The starting design is a 70-residue minibinder that rests its second and third helices against a bacterial cysteine hydrolase.

Target sequence: MTDTALLIIDVQVAIVTGAYREAEVLAAISDMAGRARAAGTPVIYLQHGEDSYEPMRRGAAGWAIHPEVAPHEGDTVIEKTASDGFYQTGLADQIARLGVRRLVICGLQTEFCVDATARAAISHGFDVVLASDAHTTGDAVSPAETTIRHHNYALGHLAHPDHRILVRPSAQIEFVHAGNLG

Starting design: SAADGLSEEEKEELGDALEEALLSMLEKATSDEDREKILKIINAAYEIGHKPLIRAAAKVFKIIWNARRQ

The predicted pose of the binder on its target:
């Protein structure tokens, strides 16, 4: 039994390639996933699909989860079609059945799927730890670095009476065996 | 792969050429059909799998994909 899960959002070849600090973000996610597995923390992947964009069709090379963070046996992969990872997926039920109350969130894209899913998580009654250096995006309306810094600030300051998003560097996030802090 | 006989420099040159070609096609694109052709070429680059081709394809793919989501 564990109260925390690691949620890795859309770290797929077509999405992560060329993103701001791609190599460092992949390394941070790989490090967290390894530490989570070693502690018995569930590792859950969201994998985004859009049939109208051929590189994002199920089975396309671009759709594949990036090999540097490939799922291990025992990990969960949930396919989604919306920015919100809870929308019409089994994510909430999966997390609840595992006894999970807190999500460590990382992945892509900062201002889309990461933002939408983190906000939805606290509305579903989960607490969130956003790994501040383990989400990224590309340049768009703002440079990617600015977008990332803004979201780390904004998500960390959302008002909610019962739940919150904590923003922490990935190296400061600990994964512990259930009930093994004494 | 189809590029087994190429040096790393030649692979980088192919990546640069692909990027330039895709950006030119995107600038000239006026229809959904034009964009679909670009997406098929992008997908082929991912299937071939060489890093310079993937880099070129991803740059143009993000322009197309982010523009539709905005």
């Amino acid at each position: 039994m564990t109260d925390t899960a690691l949620l890795i959002i859309d770290v797929q070849v077509a999405i992560v390639t060329g993103a701001y600090r791609e190599a460092e973000v992949l390394a941070a996610i790989s490090d967290m996933a390894g530490r989570a597995r070693a502690a018995g923390t569930p590792v859950i992947y969201l994998q985004h699909g859009e049939d109208s964009y051929e590189p994002m069709r199920r089975g396309a090379a671009g759709w594949a989860i990036h090999p540097e963070v490939a799922p291990h046996e025992g990990d969960t992969v949930i396919e989604k079609t919306a920015s919100d990872g809870f929308y019409q997926t089994g994510l909430a039920d999966q997390i609840a059945r595992l006894g999970v109350r807190r999500l460590v969130i990382c992945g892509l894209q900062t201002e889309f799927c990461v933002d939408a899913t983190a906000r939805a998580a606290i509305s579903h009654g989960f607490d969130v730890v956003l790994a501040s250096d383990a989400h990224t995006t590309g340049d768009a309306v703002s440079p990617a670095e600015t977008t990332i810094r803004h979201h780390n600030y904004a998500l960390g300051h959302l008002a909610h009476p019962d739940h919150r998003i904590l923003v922490r560097p990935s190296a400061q996030i600990e994964f512990v065996h259930a009930g093994n802090l004494g | 792969s189809a590029a087994d006989g190429l040096s790393e420099e030649e692979k980088e040159e192919l990546g640069d050429a692909l990027e330039e070609a895709l950006l030119s096609m995107l600038e000239k694109a006026t229809s959904d059909e034009d964009r679909e052709k670009i997406l098929k070429i992008i997908n082929a680059a991912y299937e071939i799998g060489h890093k310079p081709l993937i880099r070129a394809a991803a740059k143009v793919f993000k322009i197309i994909w982010n523009a539709r989501r905005q």

All structures and outcomes here are computed, and none has been confirmed by experiment.

On the binder's second helix, Leu39, Ile42, Asn43 and Tyr46 gather around target Pro55. On the third, Ile54 and Ala58 lie against target Thr17, Phe61 spans target Ala14, Pro55 and Met56, and Lys62 hydrogen-bonds to the target backbone. Binder Ile64, Trp65 and Arg68 all meet target Tyr53. Each trial changes the best design so far, called the parent.

## Trial 1: L39F and A58N

Introducing L39F and A58N sharply lowers the binder's predicted affinity. Binder Phe39 meets target Tyr53 and Pro55, as the leucine does. Binder Asn58 hydrogen-bonds to the backbone of target Val13, Ala14 and Thr17, while binder Tyr46 loses target Val13. Both changes add bulk where the surfaces already touch, so crowding is plausible, but this trial cannot divide the blame.

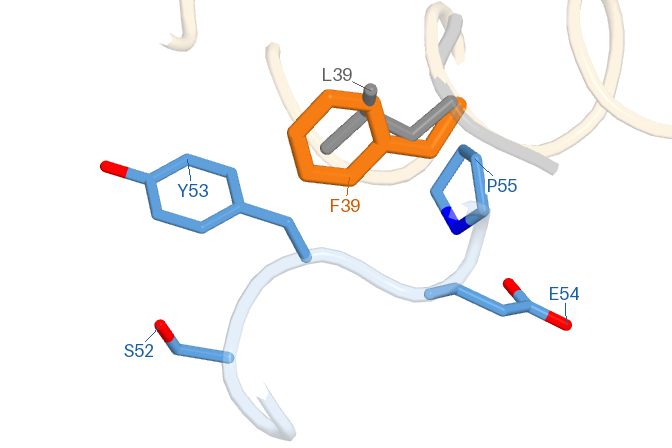
L39F beside target Ser52, Tyr53, Glu54 and Pro55, with the old side chain gray, the new one orange and target residues blue. The close-ups each come from a single predicted structure, whose polar contacts are dashed; the description keeps to bonds found in a majority of the models.

## Trial 2: A58N

A58N alone seems to diminish predicted affinity. The asparagine keeps the alanine's contact with target Thr17 and adds a hydrogen bond to the backbone of target Ala14. That bond may not repay the cost of fitting a larger, polar group into a close contact. The loss is milder than with the pair, suggesting that L39F does some harm there too.

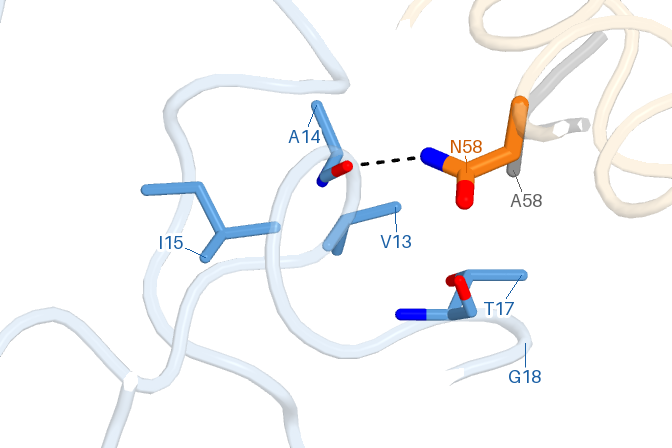
A58N among target Val13, Ala14, Ile15, Thr17 and Gly18.

## Trial 3: N43L

With N43L in place, binding is expected to decrease relative to the parent. Both side chains touch target Glu54 and Pro55 from the second helix, so the contacts do not explain the result. Possibly an amide suits the charged glutamate's surroundings better than a hydrocarbon does.

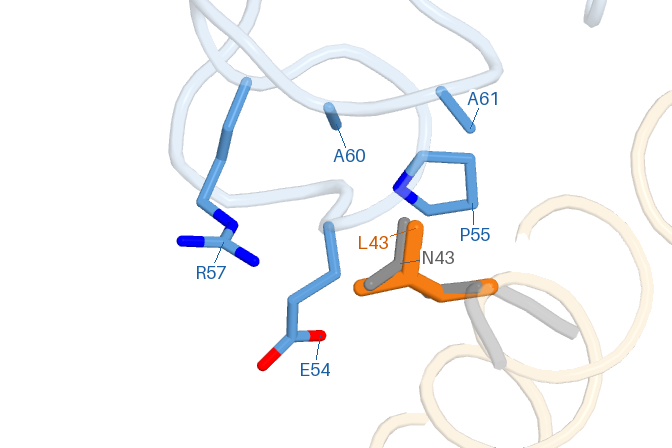
N43L near target Glu54, Pro55 and Arg57.

## Trial 4: K51Y and I54M

The variant with K51Y and I54M is a keeper, predicted to bind better, and it becomes the parent. Early in the third helix, binder Lys51 has no stable partner, whereas Tyr51 lies against target Thr17 and Glu22 and hydrogen-bonds to the glutamate. Binder Ile54 rests on target Thr17, while Met54 only grazes that residue and target Val13. Binder Tyr46 also gains a hydrogen bond to the backbone of target Ala14. The new ring is a tempting explanation, but neither change is isolated here.

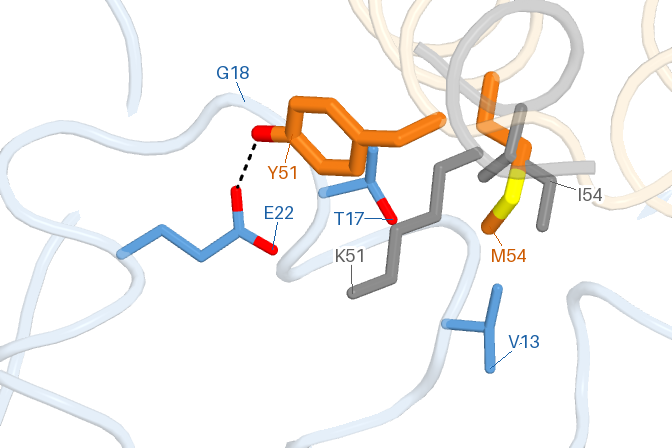
K51Y and I54M with target Val13, Thr17, Gly18 and Glu22.

## Trial 5: A58M and N66H

Given A58M and N66H, the binder is predicted to bind far worse. In the parent, Ala58 sits against target Thr17, and binder Asn66 hydrogen-bonds to target Gln109 while touching target Phe112. The variant cannot be placed reliably on the target, so its contacts are unknown. Methionine may be too long for the space, and histidine may not reproduce the amide's bond.

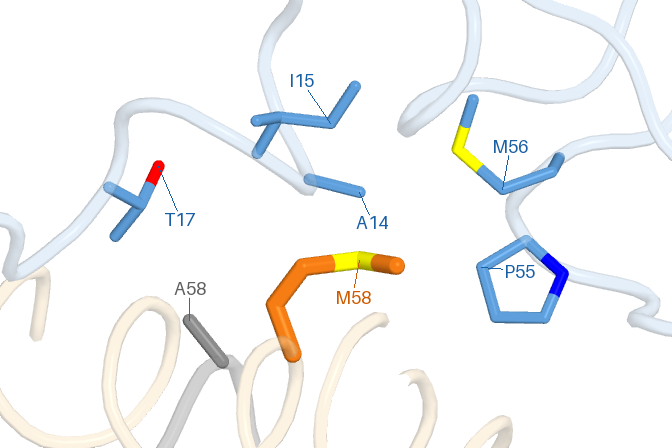
A58M, with the variant laid onto the parent's pose, near target Ala14, Ile15 and Thr17.

## Trial 6: K62L and I64V

Introducing K62L and I64V greatly lowers modelled affinity. The parent's Lys62 hydrogen-bonds to the backbone of target Ile15 and Thr17, and its Ile64 leans on target Tyr53. No dependable binding arrangement emerges for the variant. A leucine side chain cannot donate those bonds and valine has less reach than isoleucine, so either change could contribute.

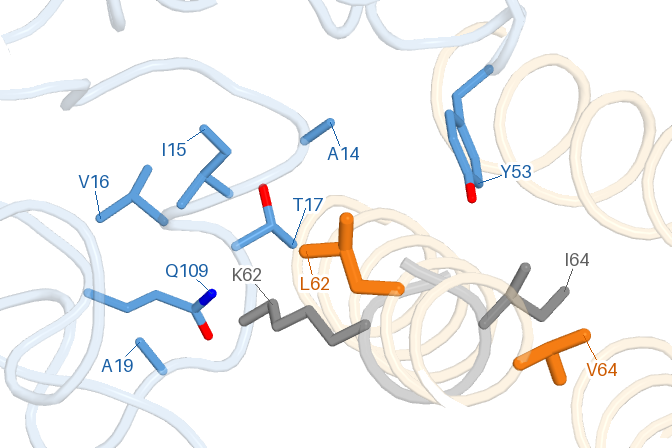
K62L and I64V, overlaid on the parent's pose, with target Ile15, Thr17 and Tyr53.

## Trial 7: Y46L

Y46L seems to enhance predicted affinity and is carried forward. From the second helix, the tyrosine touches target Val13, Ala14, Pro55 and Gly62 and makes a backbone hydrogen bond. Leucine touches only target Ala14, yet binder Arg55 now reaches target Gly18 and binder Ala58 reaches target Ala14. The smaller side chain may let the third helix settle closer.

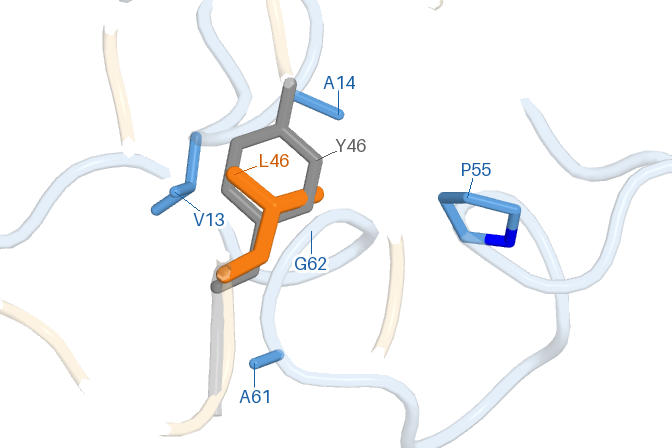
Y46L amid target Val13, Ala14, Pro55, Ala61 and Gly62.

## Trial 8: H50E and R69Y

Once H50E and R69Y are made, binding is expected to increase, and both pass into the parent. Binder position 50, in the loop between the interface helices, has no lasting target contact either way. Near the binder's end, Arg69 also lacks a partner, but Tyr69 hydrogen-bonds to target Glu50, and binder Arg68 gains a salt bridge to the same carboxylate.

These bonds may outweigh the contacts that binder Arg55, Phe61 and Trp65 lose with target Gly18, Tyr53 and Ile15, respectively. An indirect contribution from H50E remains possible.

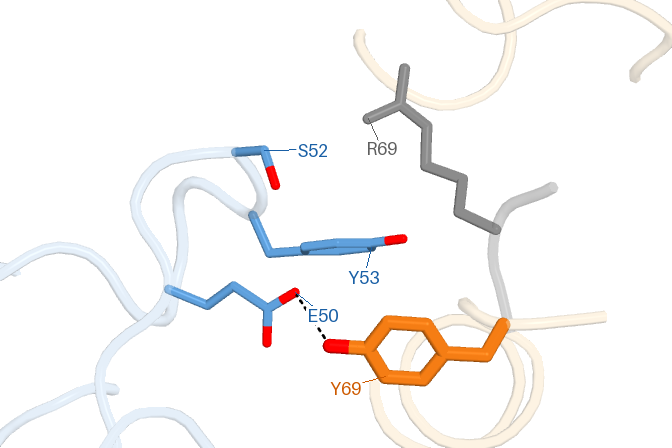
R69Y beside target Glu50, Ser52 and Tyr53.

## Trial 9: A2P and E36Q

The variant with A2P and E36Q brings no clear predicted gain or loss, so the parent stays. Binder position 2 remains out of contact. On the second helix, Gln36 hydrogen-bonds to the backbone of target Ser52, where the glutamate has no partner. Target Glu50 gains a bond from binder Trp65 but loses the one from binder Tyr69, so the rearrangements may roughly cancel.

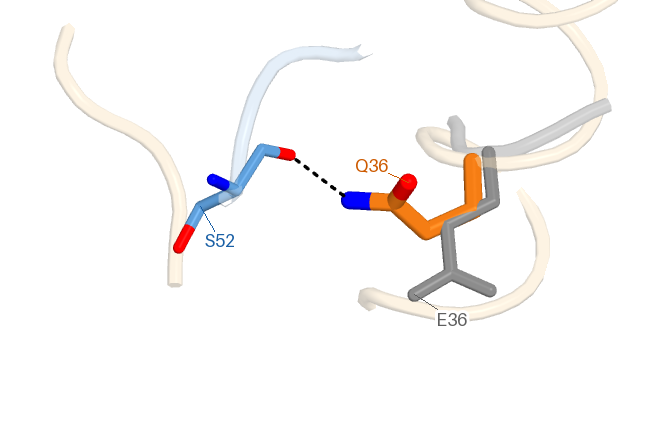
E36Q next to target Ser52.

## Trial 10: M54L

If the binder is given M54L, it is expected to bind worse. Leucine sits more firmly on target Val13 and Thr17, which methionine only brushes. On the neighbouring helix, binder Leu46 trades target Ala14 for Pro55, binder Ile42 loses that proline, and binder Glu47 picks up target Ala61. The branched side chain may force a shift that flexible methionine avoids.

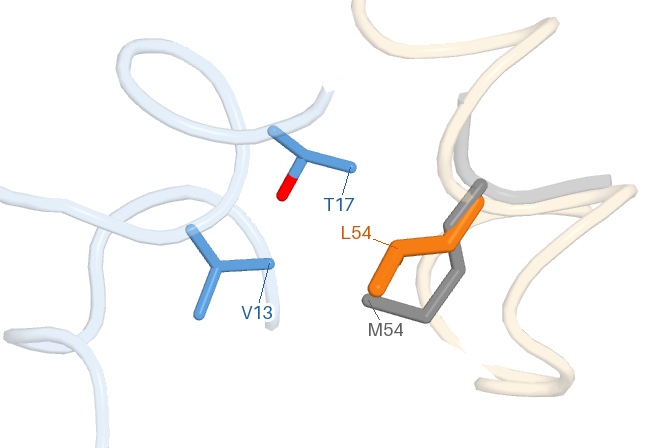
M54L against target Val13 and Thr17.

## Trial 11: A58M

Introducing A58M alone steeply lowers computed affinity. Methionine touches target Ala14 and Thr17 just as alanine does, but binder Ile42 and Asn43 lose target Pro55, and binder Leu46 loses target Ala14. The long side chain probably acts as a wedge that lifts the second helix. Together with A58N, this points to a size limit regardless of polarity.

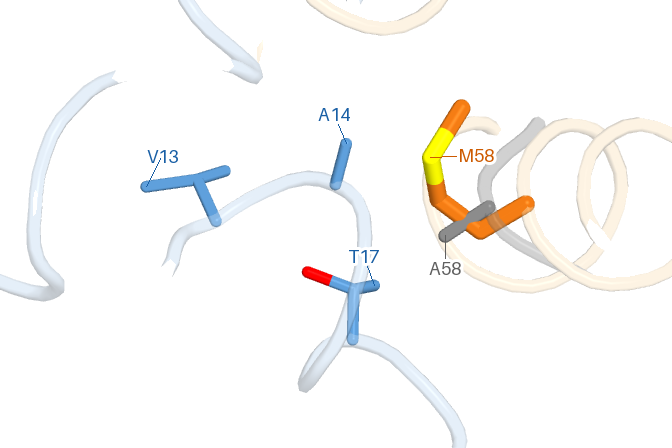
A58M with target Val13, Ala14 and Thr17.

## Trial 12: K40L and F61I

K40L with F61I seems to diminish predicted affinity severely. Binder Leu40 makes fuller contact with target Glu54 than the lysine does. At the centre of the interface, binder Phe61 bridges target Ala14, Pro55 and Met56, whereas Ile61 reaches only the proline. Binder Leu46 also loses target Ala14. An underfilled hydrophobic patch is the likelier cause, though K40L may share in it.

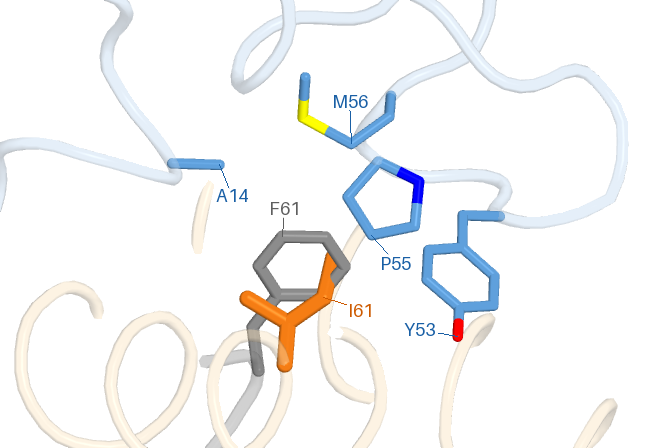
F61I among target Ala14, Tyr53, Pro55 and Met56.

## Trial 13: L39F and N66F

With L39F and N66F, binding is expected to fall below the parent's. Binder Phe39 adds target Glu54 to the leucine's partners. Binder Phe66 touches target Gln109 but gives up the asparagine's hydrogen bond to it, along with the contact with target Phe112. Despite some new contacts elsewhere, binder Leu46 parts from target Ala14. Extra bulk and the missing bond are both plausible costs.

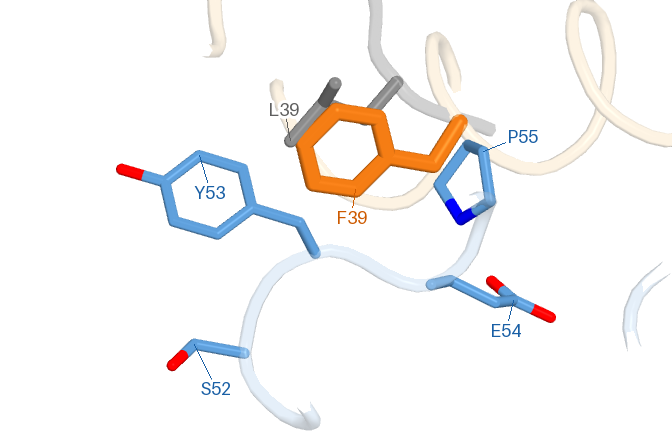
L39F alongside target Ser52, Tyr53, Glu54 and Pro55.

## Trial 14: W65I and N66I

The variant with W65I and N66I is one to drop, as it is predicted to bind worse. The broad indole of binder Trp65 covers target His48, Glu50, Tyr53 and Met56, and isoleucine retains only the tyrosine. Binder Ile66 still touches target Phe112 but cannot hydrogen-bond to target Gln109, and binder Tyr69 loses its bond to target Glu50. Reduced coverage and lost polar pairing may both matter.

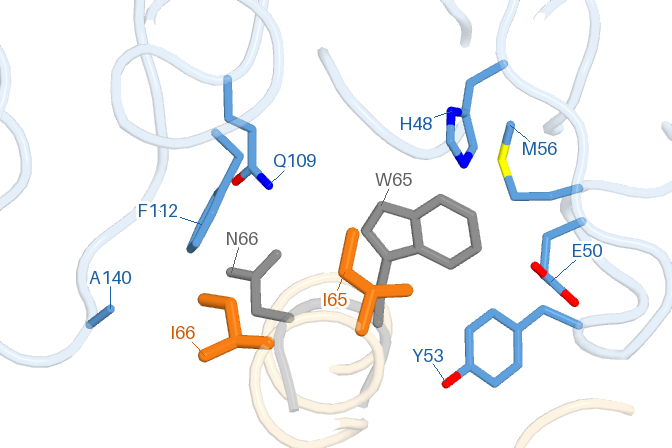
W65I and N66I with target His48, Glu50, Tyr53, Met56, Gln109 and Phe112.

## Trial 15: N66F and R68Y

Given N66F and R68Y, the binder is expected to hold the target less well. Binder Phe66 spreads over target Gln109, Phe112 and Ala140, without the asparagine's hydrogen bond. Binder Tyr68 only skims target Tyr53 and forfeits the arginine's salt bridge to target Glu50, which also loses binder Trp65 and Tyr69. The added nonpolar contact apparently cannot replace these interactions.

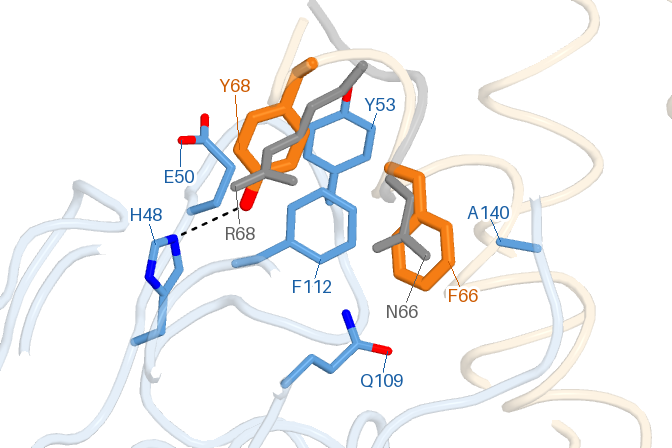
N66F and R68Y near target Glu50, Tyr53, Gln109, Phe112 and Ala140.

## Trial 16: N43S and Y51E

Introducing N43S and Y51E keeps predicted affinity about level, and the parent is retained. Binder Ser43 preserves the asparagine's contacts with target Glu54 and Pro55. Binder Glu51 loses the tyrosine's hold on target Thr17 and Glu22, while binder Lys40 and Glu47 settle against target Glu54 and Ala61, respectively. Either binder Tyr51 matters less than its contacts suggest, or the serine and these shifts compensate.

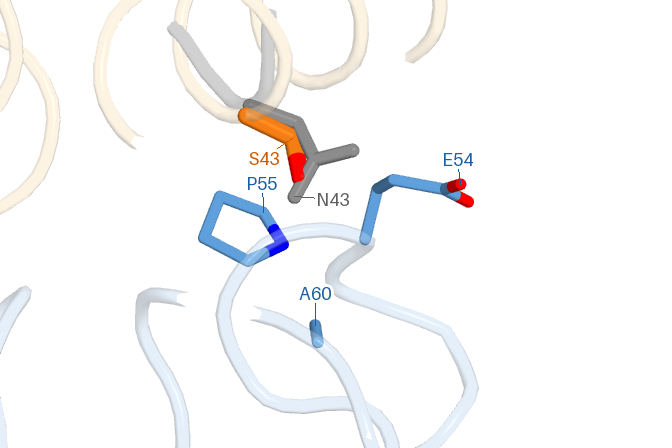
N43S beside target Glu54, Pro55 and Ala60.

## What the target wants

The best design is the one from trial 8, carrying Y46L, H50E, K51Y, I54M and R69Y. It is predicted to bind far better than the start, and its interface is modelled with confidence.

Final design: SAADGLSEEEKEELGDALEEALLSMLEKATSDEDREKILKIINAALEIGEYPLMRAAAKVFKIIWNARYQ

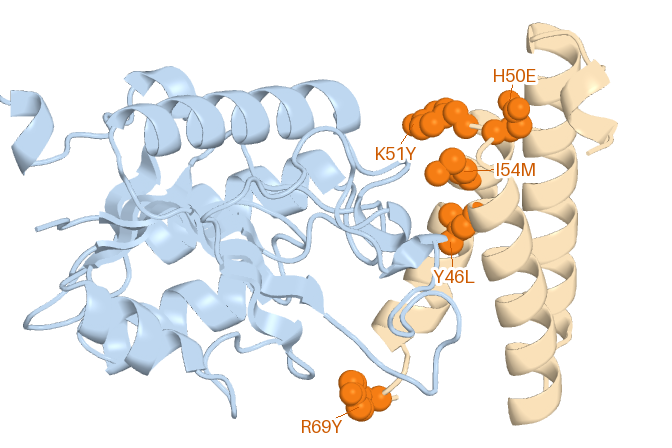
The final complex, with the target pale blue, the binder pale orange and side chains that differ from the start as orange spheres.

The predictions favor a hydrophobic centre with broad aromatics: binder Phe61 over target Ala14, Pro55 and Met56, and binder Trp65 across target His48, Glu50, Tyr53 and Met56. Binder Leu39, Ile42 and Ile64 complete the cover of target Tyr53 and Pro55. Around this they favor hydrogen-bonding side chains: binder Lys62 for the target backbone at Ile15 and Thr17, binder Asn66 for target Gln109, and binder Arg68 and Tyr69 for target Glu50. Where these positions were changed, they were changed in pairs, so their individual worth is inferred.

Single changes give firmer guidance. On the binder, the predictions prefer alanine at 58, leucine over tyrosine at 46, methionine over leucine at 54, and asparagine over leucine at 43, where serine may also serve. Tyrosine at 51 belongs to a helpful pair but may be replaceable. The predictions argue against enlarging position 58, and less directly against phenylalanine at 39, shrinking the central aromatics, or replacing the polar side chains at 62, 66 and 68 with more hydrophobic ones. Extra contact at one position is a poor guide here, so judge each change by how well both helices stay seated.